Designing a nanobody against a pentapeptide repeat protein

The target is a pentapeptide repeat-containing protein from Nitrospinaceae, possibly just one domain of it. The site is made mostly of loops, where charged and polar side chains alternate with glycines. Every structure and binding outcome here comes from computation, and none has been measured.

Target sequence: MTVPGETQRQRAEANKSGLQKANLLGHDLRGADLEEADLSQANLRKSKLDGANLKRARLSGAALSTADLSGADLTGADLTQAELIGTRLQQARLCNATLHRATLSKADLTGADLTGADLSQVINLTCAQLASARVDKTTRLPDYIRLDWLTDTEFKCRDNKRRLDEP

Starting nanobody sequence: QVQLQESGGGLVQAGGSLRLSCAASGSISSNNIMGWYRQAPGKQRELVAHSFTYGKAVYADSVKGRFTISRDNAKNTVYLQMNSLKPEDTAVYYCNAKVFREGKPSENYWGQGTQVTVSS

Folding the sequences together gives this model.
Amino acid sequence: MTVPGETQRQRAEANKSGLQKANLLGHDLRGADLEEADLSQANLRKSKLDGANLKRARLSGAALSTADLSGADLTGADLTQAELIGTRLQQARLCNATLHRATLSKADLTGADLTGADLSQVINLTCAQLASARVDKTTRLPDYIRLDWLTDTEFKCRDNKRRLDEP
Amino acid sequence: QVQLQESGGGLVQAGGSLRLSCAASGSISSNNIMGWYRQAPGKQRELVAHSFTYGKAVYADSVKGRFTISRDNAKNTVYLQMNSLKPEDTAVYYCNAKVFREGKPSENYWGQGTQVTVSS
Repeated sequence: MTVPGETQRQRAEANKSGLQKANLLGHDLRGADLEEADLSQANLRKSKLDGANLKRARLSGAALSTADLSGADLTGADLTQAELIGTRLQQARLCNATLHRATLSKADLTGADLTGADLSQVINLTCAQLASARVDKTTRLPDYIRLDWLTDTEFKCRDNKRRLDEP
Repeated sequence: QVQLQESGGGLVQAGGSLRLSCAASGSISSNNIMGWYRQAPGKQRELVAHSFTYGKAVYADSVKGRFTISRDNAKNTVYLQMNSLKPEDTAVYYCNAKVFREGKPSENYWGQGTQVTVSS
């Protein structure tokens, strides 16, 4: 039941514990307070989530392809198996987030904070994406990526995909 | 509301240096992306550099190794140090800030631009 005059942001905030499998396609959720929200398997394709608070949100299996999460706080969020194809994550805070088996094809991670994030088994992560983000030695990476640290903040990135392509 | 004021442009010989400044005033939050764009006559506006809170600065390929973006958070000011300038760097340089706020849509702000002219 909707409240008259309620924005999409306000409605999502009011119901944030019950957004499992919700259809939020293209919704305007900019700056929304969705801390600890249950968005598991939600359809968030093309949604505007820039600047949203998603700390410790459950986003497992969520569809976020082409969504805008620029400047969003995803600290400690569960993005296990999330679809993040072409997702804008510029300056997103992903500290200690779990992205295990997420798909990051063409995601824009420029300026994102990935310290402590679990990117193990992430699909289609590139060296360019990692070079554009903040990464440290606590960030877990998929097996096809290796970082050779030159300083505390500089690294060389190697992509071993040619081995992964072998029959 | 945020206002951006560029300074530091001018005429310089090829091989020379300039330092651009962009001071932000008004209600600027700490969660922002500040940077520089440029537009030469008859060309599309293009990114020069972005300064991020968390990650490393990003530069257009044409300026990597010659330009350095830096930031003074106490003054809400971003700088662009431009070394080894080429005639191809001639353009109007615009400061940009994308500002993220709780409970509000993000907002883009642009400065008025400052002319940089590099003579051969």

Residues are numbered sequentially along each chain, not by an antibody scheme. At the start, the nanobody's CDR1 and CDR2 loops gather around target Gln91, while CDR3 reaches toward target Arg30, Asp50 and Ser70. Each variant mutates the baseline, meaning the best design so far, and is compared with it.

1. If we make K104R, do we lose predicted affinity? Result: No, it stays about the same. Binder Lys104 in CDR3 only grazes target Arg30 and Gly31, and arginine does likewise. The backbone of binder Gly103 gains a hydrogen bond to target Arg9, with no evident benefit. Swapping one long, positive side chain for another probably matters little at the rim of the interface. The baseline keeps Lys104.

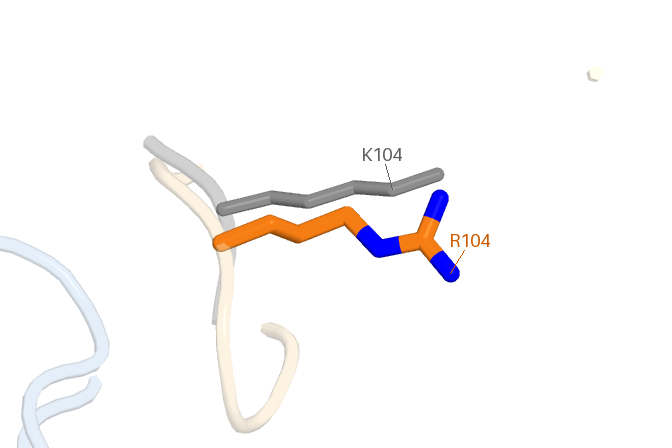
K104R, with no target residue near enough to draw; in the close-ups the old side chain is gray, the new one orange and target residues blue. The close-ups each come from a single predicted structure, whose polar contacts are dashed; the description keeps to bonds found in a majority of the models.

2. Would the Y54F/K98R variant bind the target better or worse than the baseline? Result: Better, according to the prediction. In CDR3, binder Lys98 has only a like-charged neighbor, target Arg88. Arg98 is still near it, but forms salt bridges with target Asp50 and Asp68 and a hydrogen bond to target Ser70, which suits arginine's broad, charged tip. In CDR2, Phe54 keeps the tyrosine's contacts with target Gln91, Arg93 and Asp113, and trades Ala112 for Arg134. The backbone of binder Ser106 also gains a hydrogen bond to target Asp50. This variant cannot divide the credit between its mutations, and both enter the baseline.

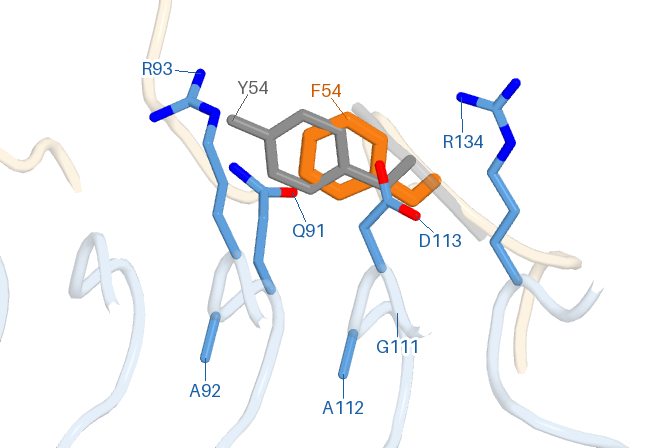
Y54F, shown with target Gln91, Arg93, Ala112, Asp113 and Arg134.

3. Does R98S hurt or help predicted binding? Result: It hurts badly. The variant has no reliable modelled pose, so its contacts cannot be read. Serine is short and neutral, and cannot replace the salt bridges from binder Arg98 to target Asp50 and Asp68. Those bridges appear to be worth much more than any relief from repulsion by target Arg88. Arg98 stays.

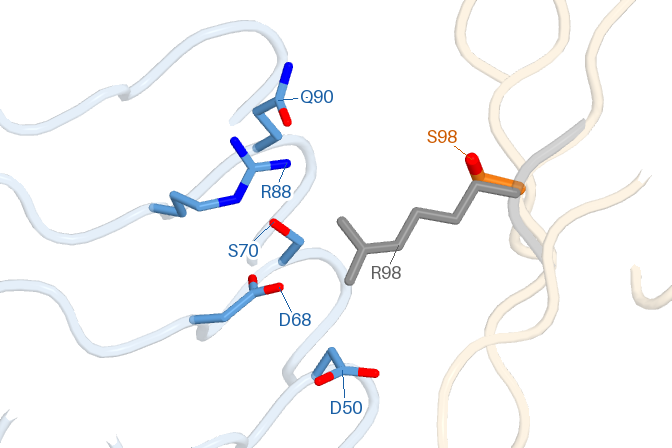
R98S, laid onto the earlier design's pose, with target Asp50, Asp68, Ser70, Arg88 and Gln90.

4. What is the binding consequence of T53S? Result: Predicted binding is enhanced. At this CDR2 position, serine and threonine both hydrogen-bond to target Gln91 through backbone and side chain, so the differences lie nearby. Binder Lys56 now bonds to the backbone of target Ala131 and rests against Ser132, and binder Phe52 meets target Gln90. In exchange, binder Asn31, Phe52 and Phe54 give up contacts with target Gly71, Gly111 and Gln91, respectively. Removing threonine's methyl group may let the loop settle more favorably. Ser53 joins the baseline.

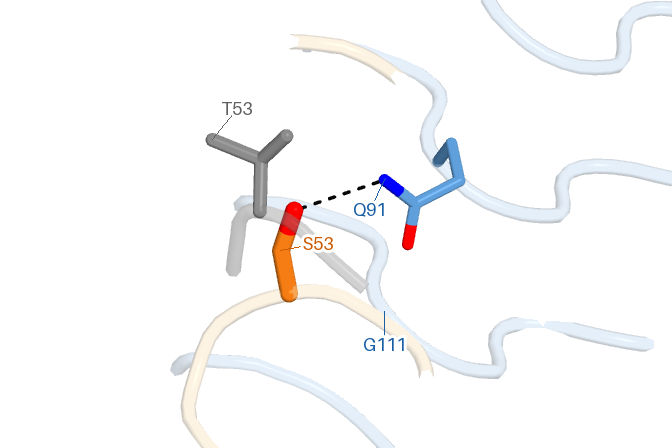
T53S, shown with target Gln91 and Gly111.

5. True or false: E102T makes the nanobody a weaker binder. Result: False, it is predicted to become stronger. Binder Glu102 in CDR3 forms a salt bridge with target Lys55. Threonine gives that up, but fits against target Asn53 and hydrogen-bonds to target Arg93. Binder Gly103 gains a backbone-to-backbone hydrogen bond with target Gly51, and binder Asn31 bonds to the backbone of target Gln91. A compact polar residue seems to seat the loop better, and exposed salt bridges often contribute little. Thr102 is carried forward.

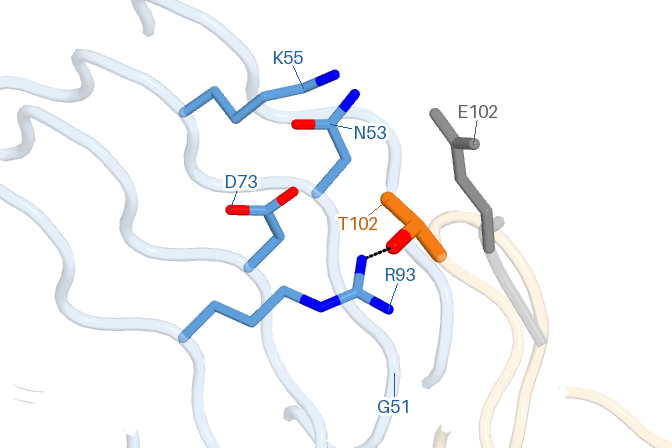
E102T, shown with target Gly51, Asn53, Lys55, Asp73 and Arg93.

6. If we make F52N/T102W, do we lose affinity? Result: Yes, predicted affinity falls. Binder Phe52 in CDR2 lies against target Gln90, Gln91 and Thr110, whereas asparagine offers just a hydrogen bond to Gln91. Trp102 loses threonine's bond to target Arg93 and only brushes the surface. Binder Ile33 picks up target Thr110, and binder His50 picks up target Gln90 and Asp108. However, binder Asn31, Asn32 and Ser53 each lose a backbone-mediated hydrogen bond with target Gln91. The loosened hold on that glutamine may explain the decline, though either mutation could be responsible. Neither is kept.

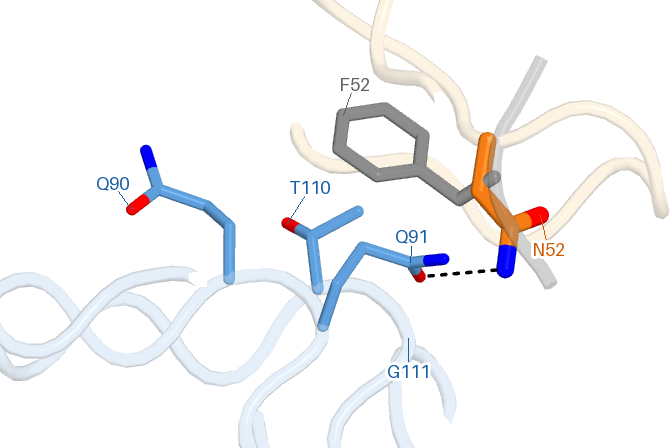
F52N, shown with target Gln90, Gln91, Thr110 and Gly111.

7. Would the S53T variant bind better or worse than the baseline? Result: Far worse, in the prediction. Restoring threonine preserves this position's hydrogen bonds to target Gln91, but binder Lys56 loses its hold on target Ala131 and Ser132. These are contacts that arrived with serine, which supports the idea that the extra methyl group affects how the rest of CDR2 sits. The baseline retains Ser53.

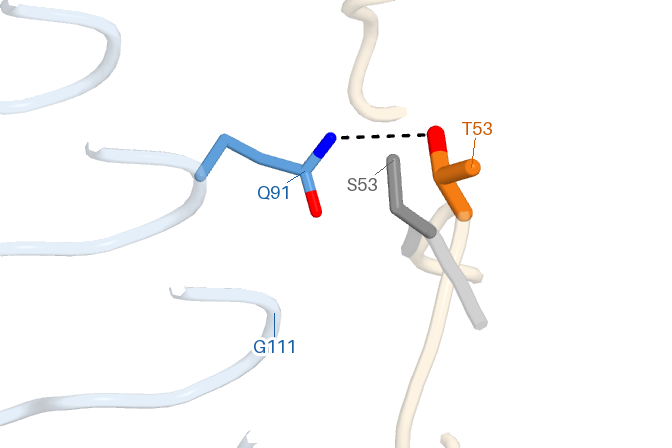
S53T, shown with target Gln91 and Gly111.

8. Does F54Y hurt or help? Result: It hurts predicted binding greatly. Binder Phe54 rests on target Gly111, Asp113 and Arg134. Tyrosine touches the same residues and adds Gln91, so the contacts do not explain the drop. One possibility is that its hydroxyl is partly buried without a hydrogen-bond partner. Because this reversal stands alone, it shows that phenylalanine is favored in the current design, and hints that it contributed in variant 2. Phe54 remains.

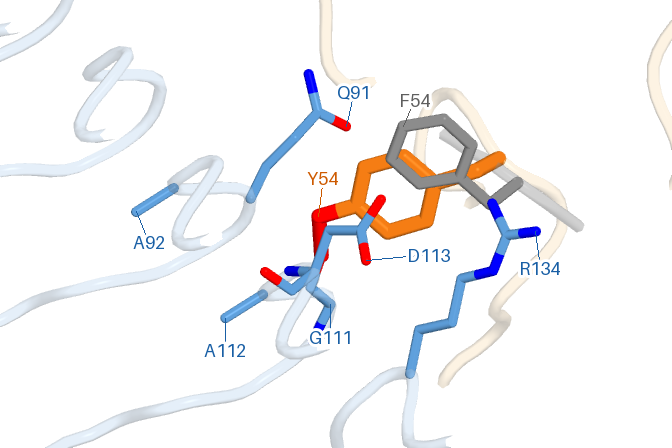
F54Y, with the old binder laid onto the new pose, alongside target Gln91, Gly111, Asp113 and Arg134.

9. What does T102W do to binding on its own? Result: Predicted binding is sharply reduced. No dependable pose emerges. Tryptophan is probably too bulky for the spot where binder Thr102 meets target Asn53 and hydrogen-bonds to Arg93. It may therefore account for the decline in variant 6, although that double mutant suffers less, so the effects do not seem simply to add. Thr102 is retained.

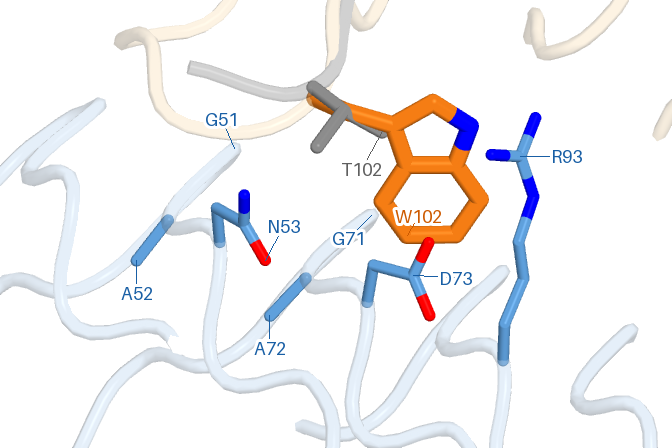
T102W, laid onto the earlier design's pose, with target Gly51, Asn53, Gly71, Asp73 and Arg93.

10. True or false: F52V/S106F weakens binding. Result: True, it is predicted to become much weaker. The complex cannot be modelled with confidence. Valine has less surface than binder Phe52 with which to cover target Gln90, Gln91 and Thr110. In CDR3, binder Ser106 hydrogen-bonds to target Asp50 through both backbone and side chain, and phenylalanine replaces its hydroxyl with a large nonpolar ring. Either change could be damaging, and both are dropped.

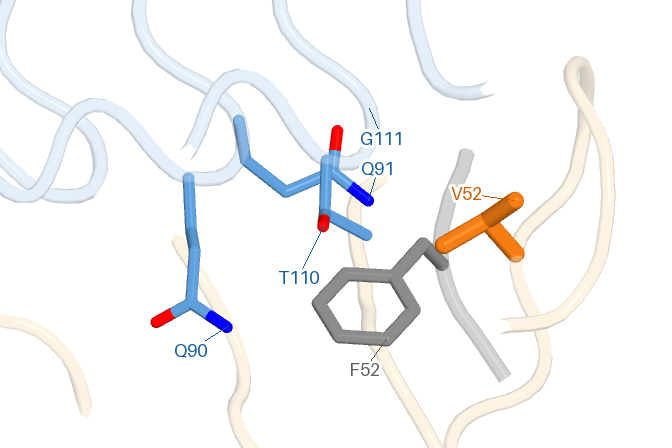
F52V, shown with target Gln90, Gln91, Thr110 and Gly111.

11. If we make N32S, do we lose affinity? Result: No, predicted affinity is roughly unchanged. Binder Asn32 in CDR1 hydrogen-bonds to target Gln91 through its backbone, while serine makes only slight contact. That bond appears dispensable by itself, perhaps because binder Asn31 and Ser53 also hold the glutamine. With nothing gained, Asn32 stays.

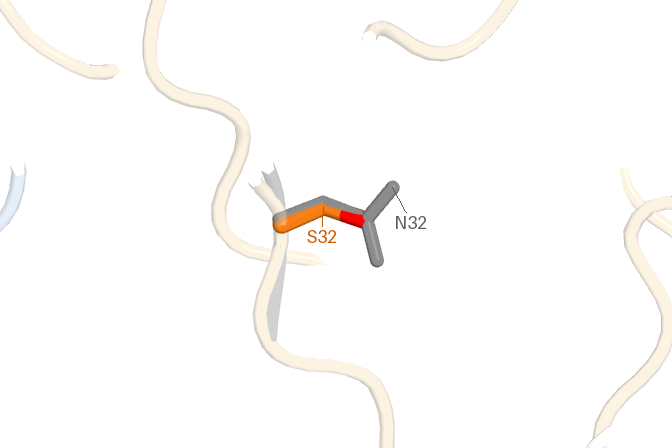
N32S, with no target residue near enough to draw.

12. Would the F52Y/F100N variant bind better or worse than the baseline? Result: It is expected to bind far worse. There is no trustworthy pose to inspect. Binder Phe100 in CDR3 covers target Ser70, Gly71 and Gln91. Glycine leaves the backbone exposed for a flat ring to lie on, and the smaller, polar asparagine is probably a poor substitute. Tyr52 adds a hydroxyl that may not fit near target Gln90 and Thr110. The blame cannot be assigned to either mutation alone, and both phenylalanines stay.

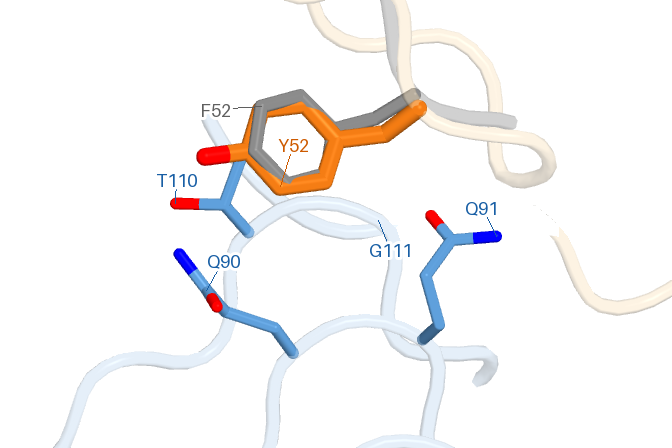
F52Y, laid onto the earlier design's pose, with target Gln90, Gln91, Thr110 and Gly111.

13. Does G103F hurt or help predicted binding? Result: It hurts, by a wide margin. Binder Gly103 brings CDR3 close enough for a backbone-to-backbone hydrogen bond with target Gly51. Phenylalanine touches target Asp33 and Asn53 but loses that bond. Binder Thr102 also slips off target Asn53, and binder Asn31 loses its bond to the backbone of target Gln91. The loop probably depends on glycine's small size or flexibility, and Gly103 is kept.

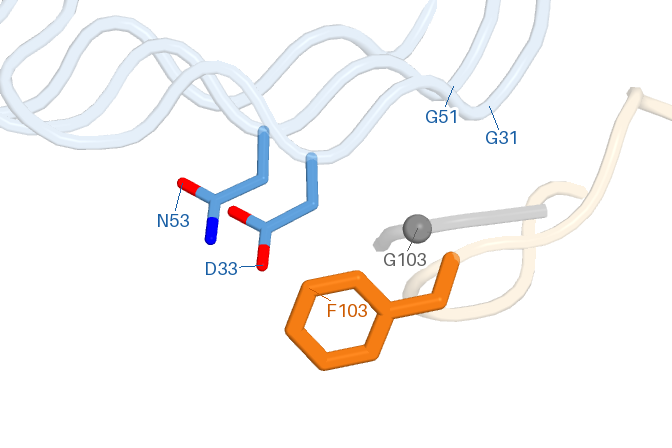
G103F, shown with target Gly31, Asp33, Gly51 and Asn53.

14. What is the binding consequence of K56Y? Result: Predicted binding is greatly reduced. Binder Lys56 in CDR2 bonds to the backbone of target Ala131 and lies along Ser132. Tyrosine spreads over target Gly111, Ser132, Ala133 and Arg134, and bonds to the backbone of Ala133. Elsewhere, binder Asn31 shifts its backbone partner from target Gln91 to Gly71, binder Phe52 leaves target Gln91, and binder Phe54 leaves target Gly111. New contacts from binder Ser53 to target Gln91 and binder Phe100 to target Asp50 do not compensate. The ring may win its own contacts by displacing its neighbors. Lys56 remains.

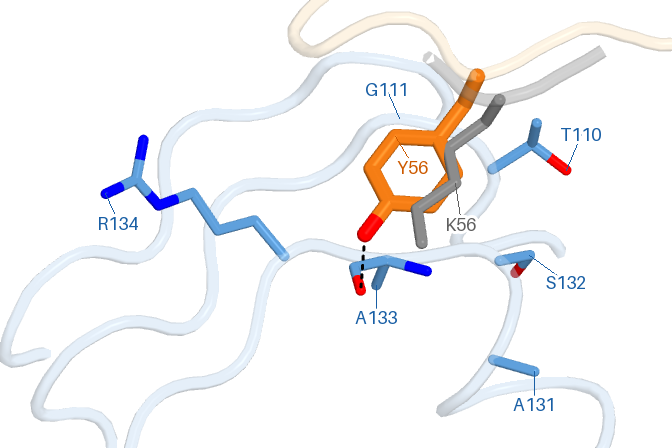
K56Y, shown with target Thr110, Gly111, Ala131, Ser132, Ala133 and Arg134.

15. True or false: S106D makes the nanobody a weaker binder. Result: True, predicted binding is far weaker. No convincing pose is found. Binder Ser106 sits against target Asp50 and can donate a hydrogen bond from its hydroxyl. Aspartate would remove that donor and put negative charges side by side. Together with variant 10, this suggests that the position needs a small, neutral donor. Ser106 stays.

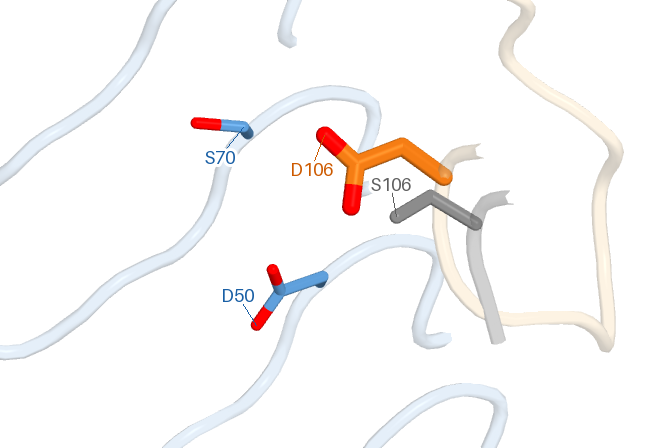
S106D, shown with target Asp50 and Ser70.

The best design is the baseline established by variant 5, carrying T53S/Y54F/K98R/E102T. It is predicted to bind far better than the starting nanobody, and its interface is modelled with confidence.

Final sequence: QVQLQESGGGLVQAGGSLRLSCAASGSISSNNIMGWYRQAPGKQRELVAHSFSFGKAVYADSVKGRFTISRDNAKNTVYLQMNSLKPEDTAVYYCNARVFRTGKPSENYWGQGTQVTVSS

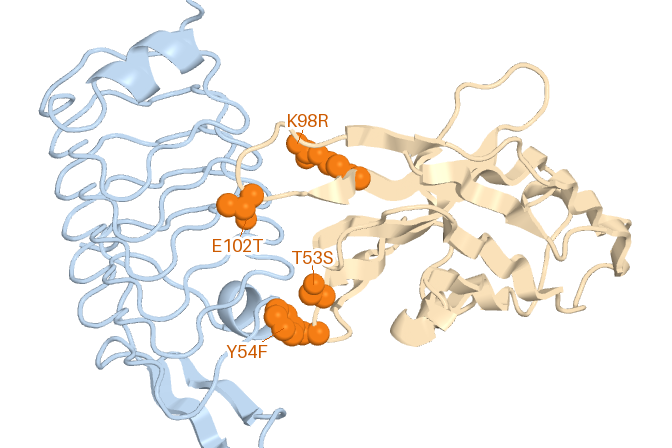
The whole final complex, with the target pale blue, the binder pale orange and the side chains that differ from the start as orange spheres.

What does this target want from a binder? The predictions favor surrounding target Gln91 with hydrogen bonds from binder Asn31 and Ser53, and with nonpolar contact from binder Ile33, Phe52 and Phe100. The case for those phenylalanines is tentative, since they change only in double mutants. In CDR2, the predictions prefer serine to threonine at 53, phenylalanine to tyrosine at 54, and a slender lysine at 56 reaching target Ala131. In CDR3, they favor arginine at 98 for target Asp50 and Asp68, compact threonine at 102 for target Asn53 and Arg93, glycine at 103 beside target Gly51, and serine at 106 for target Asp50.

Binder positions 32 and 104 tolerate the conservative swaps tried. The predictions argue against bulky rings at binder positions 56, 102 and 103, against removing the positive charge at 98, and against placing an acid beside target Asp50. Above all, they favor side chains that leave their neighbors well seated, even over those that make more contacts of their own.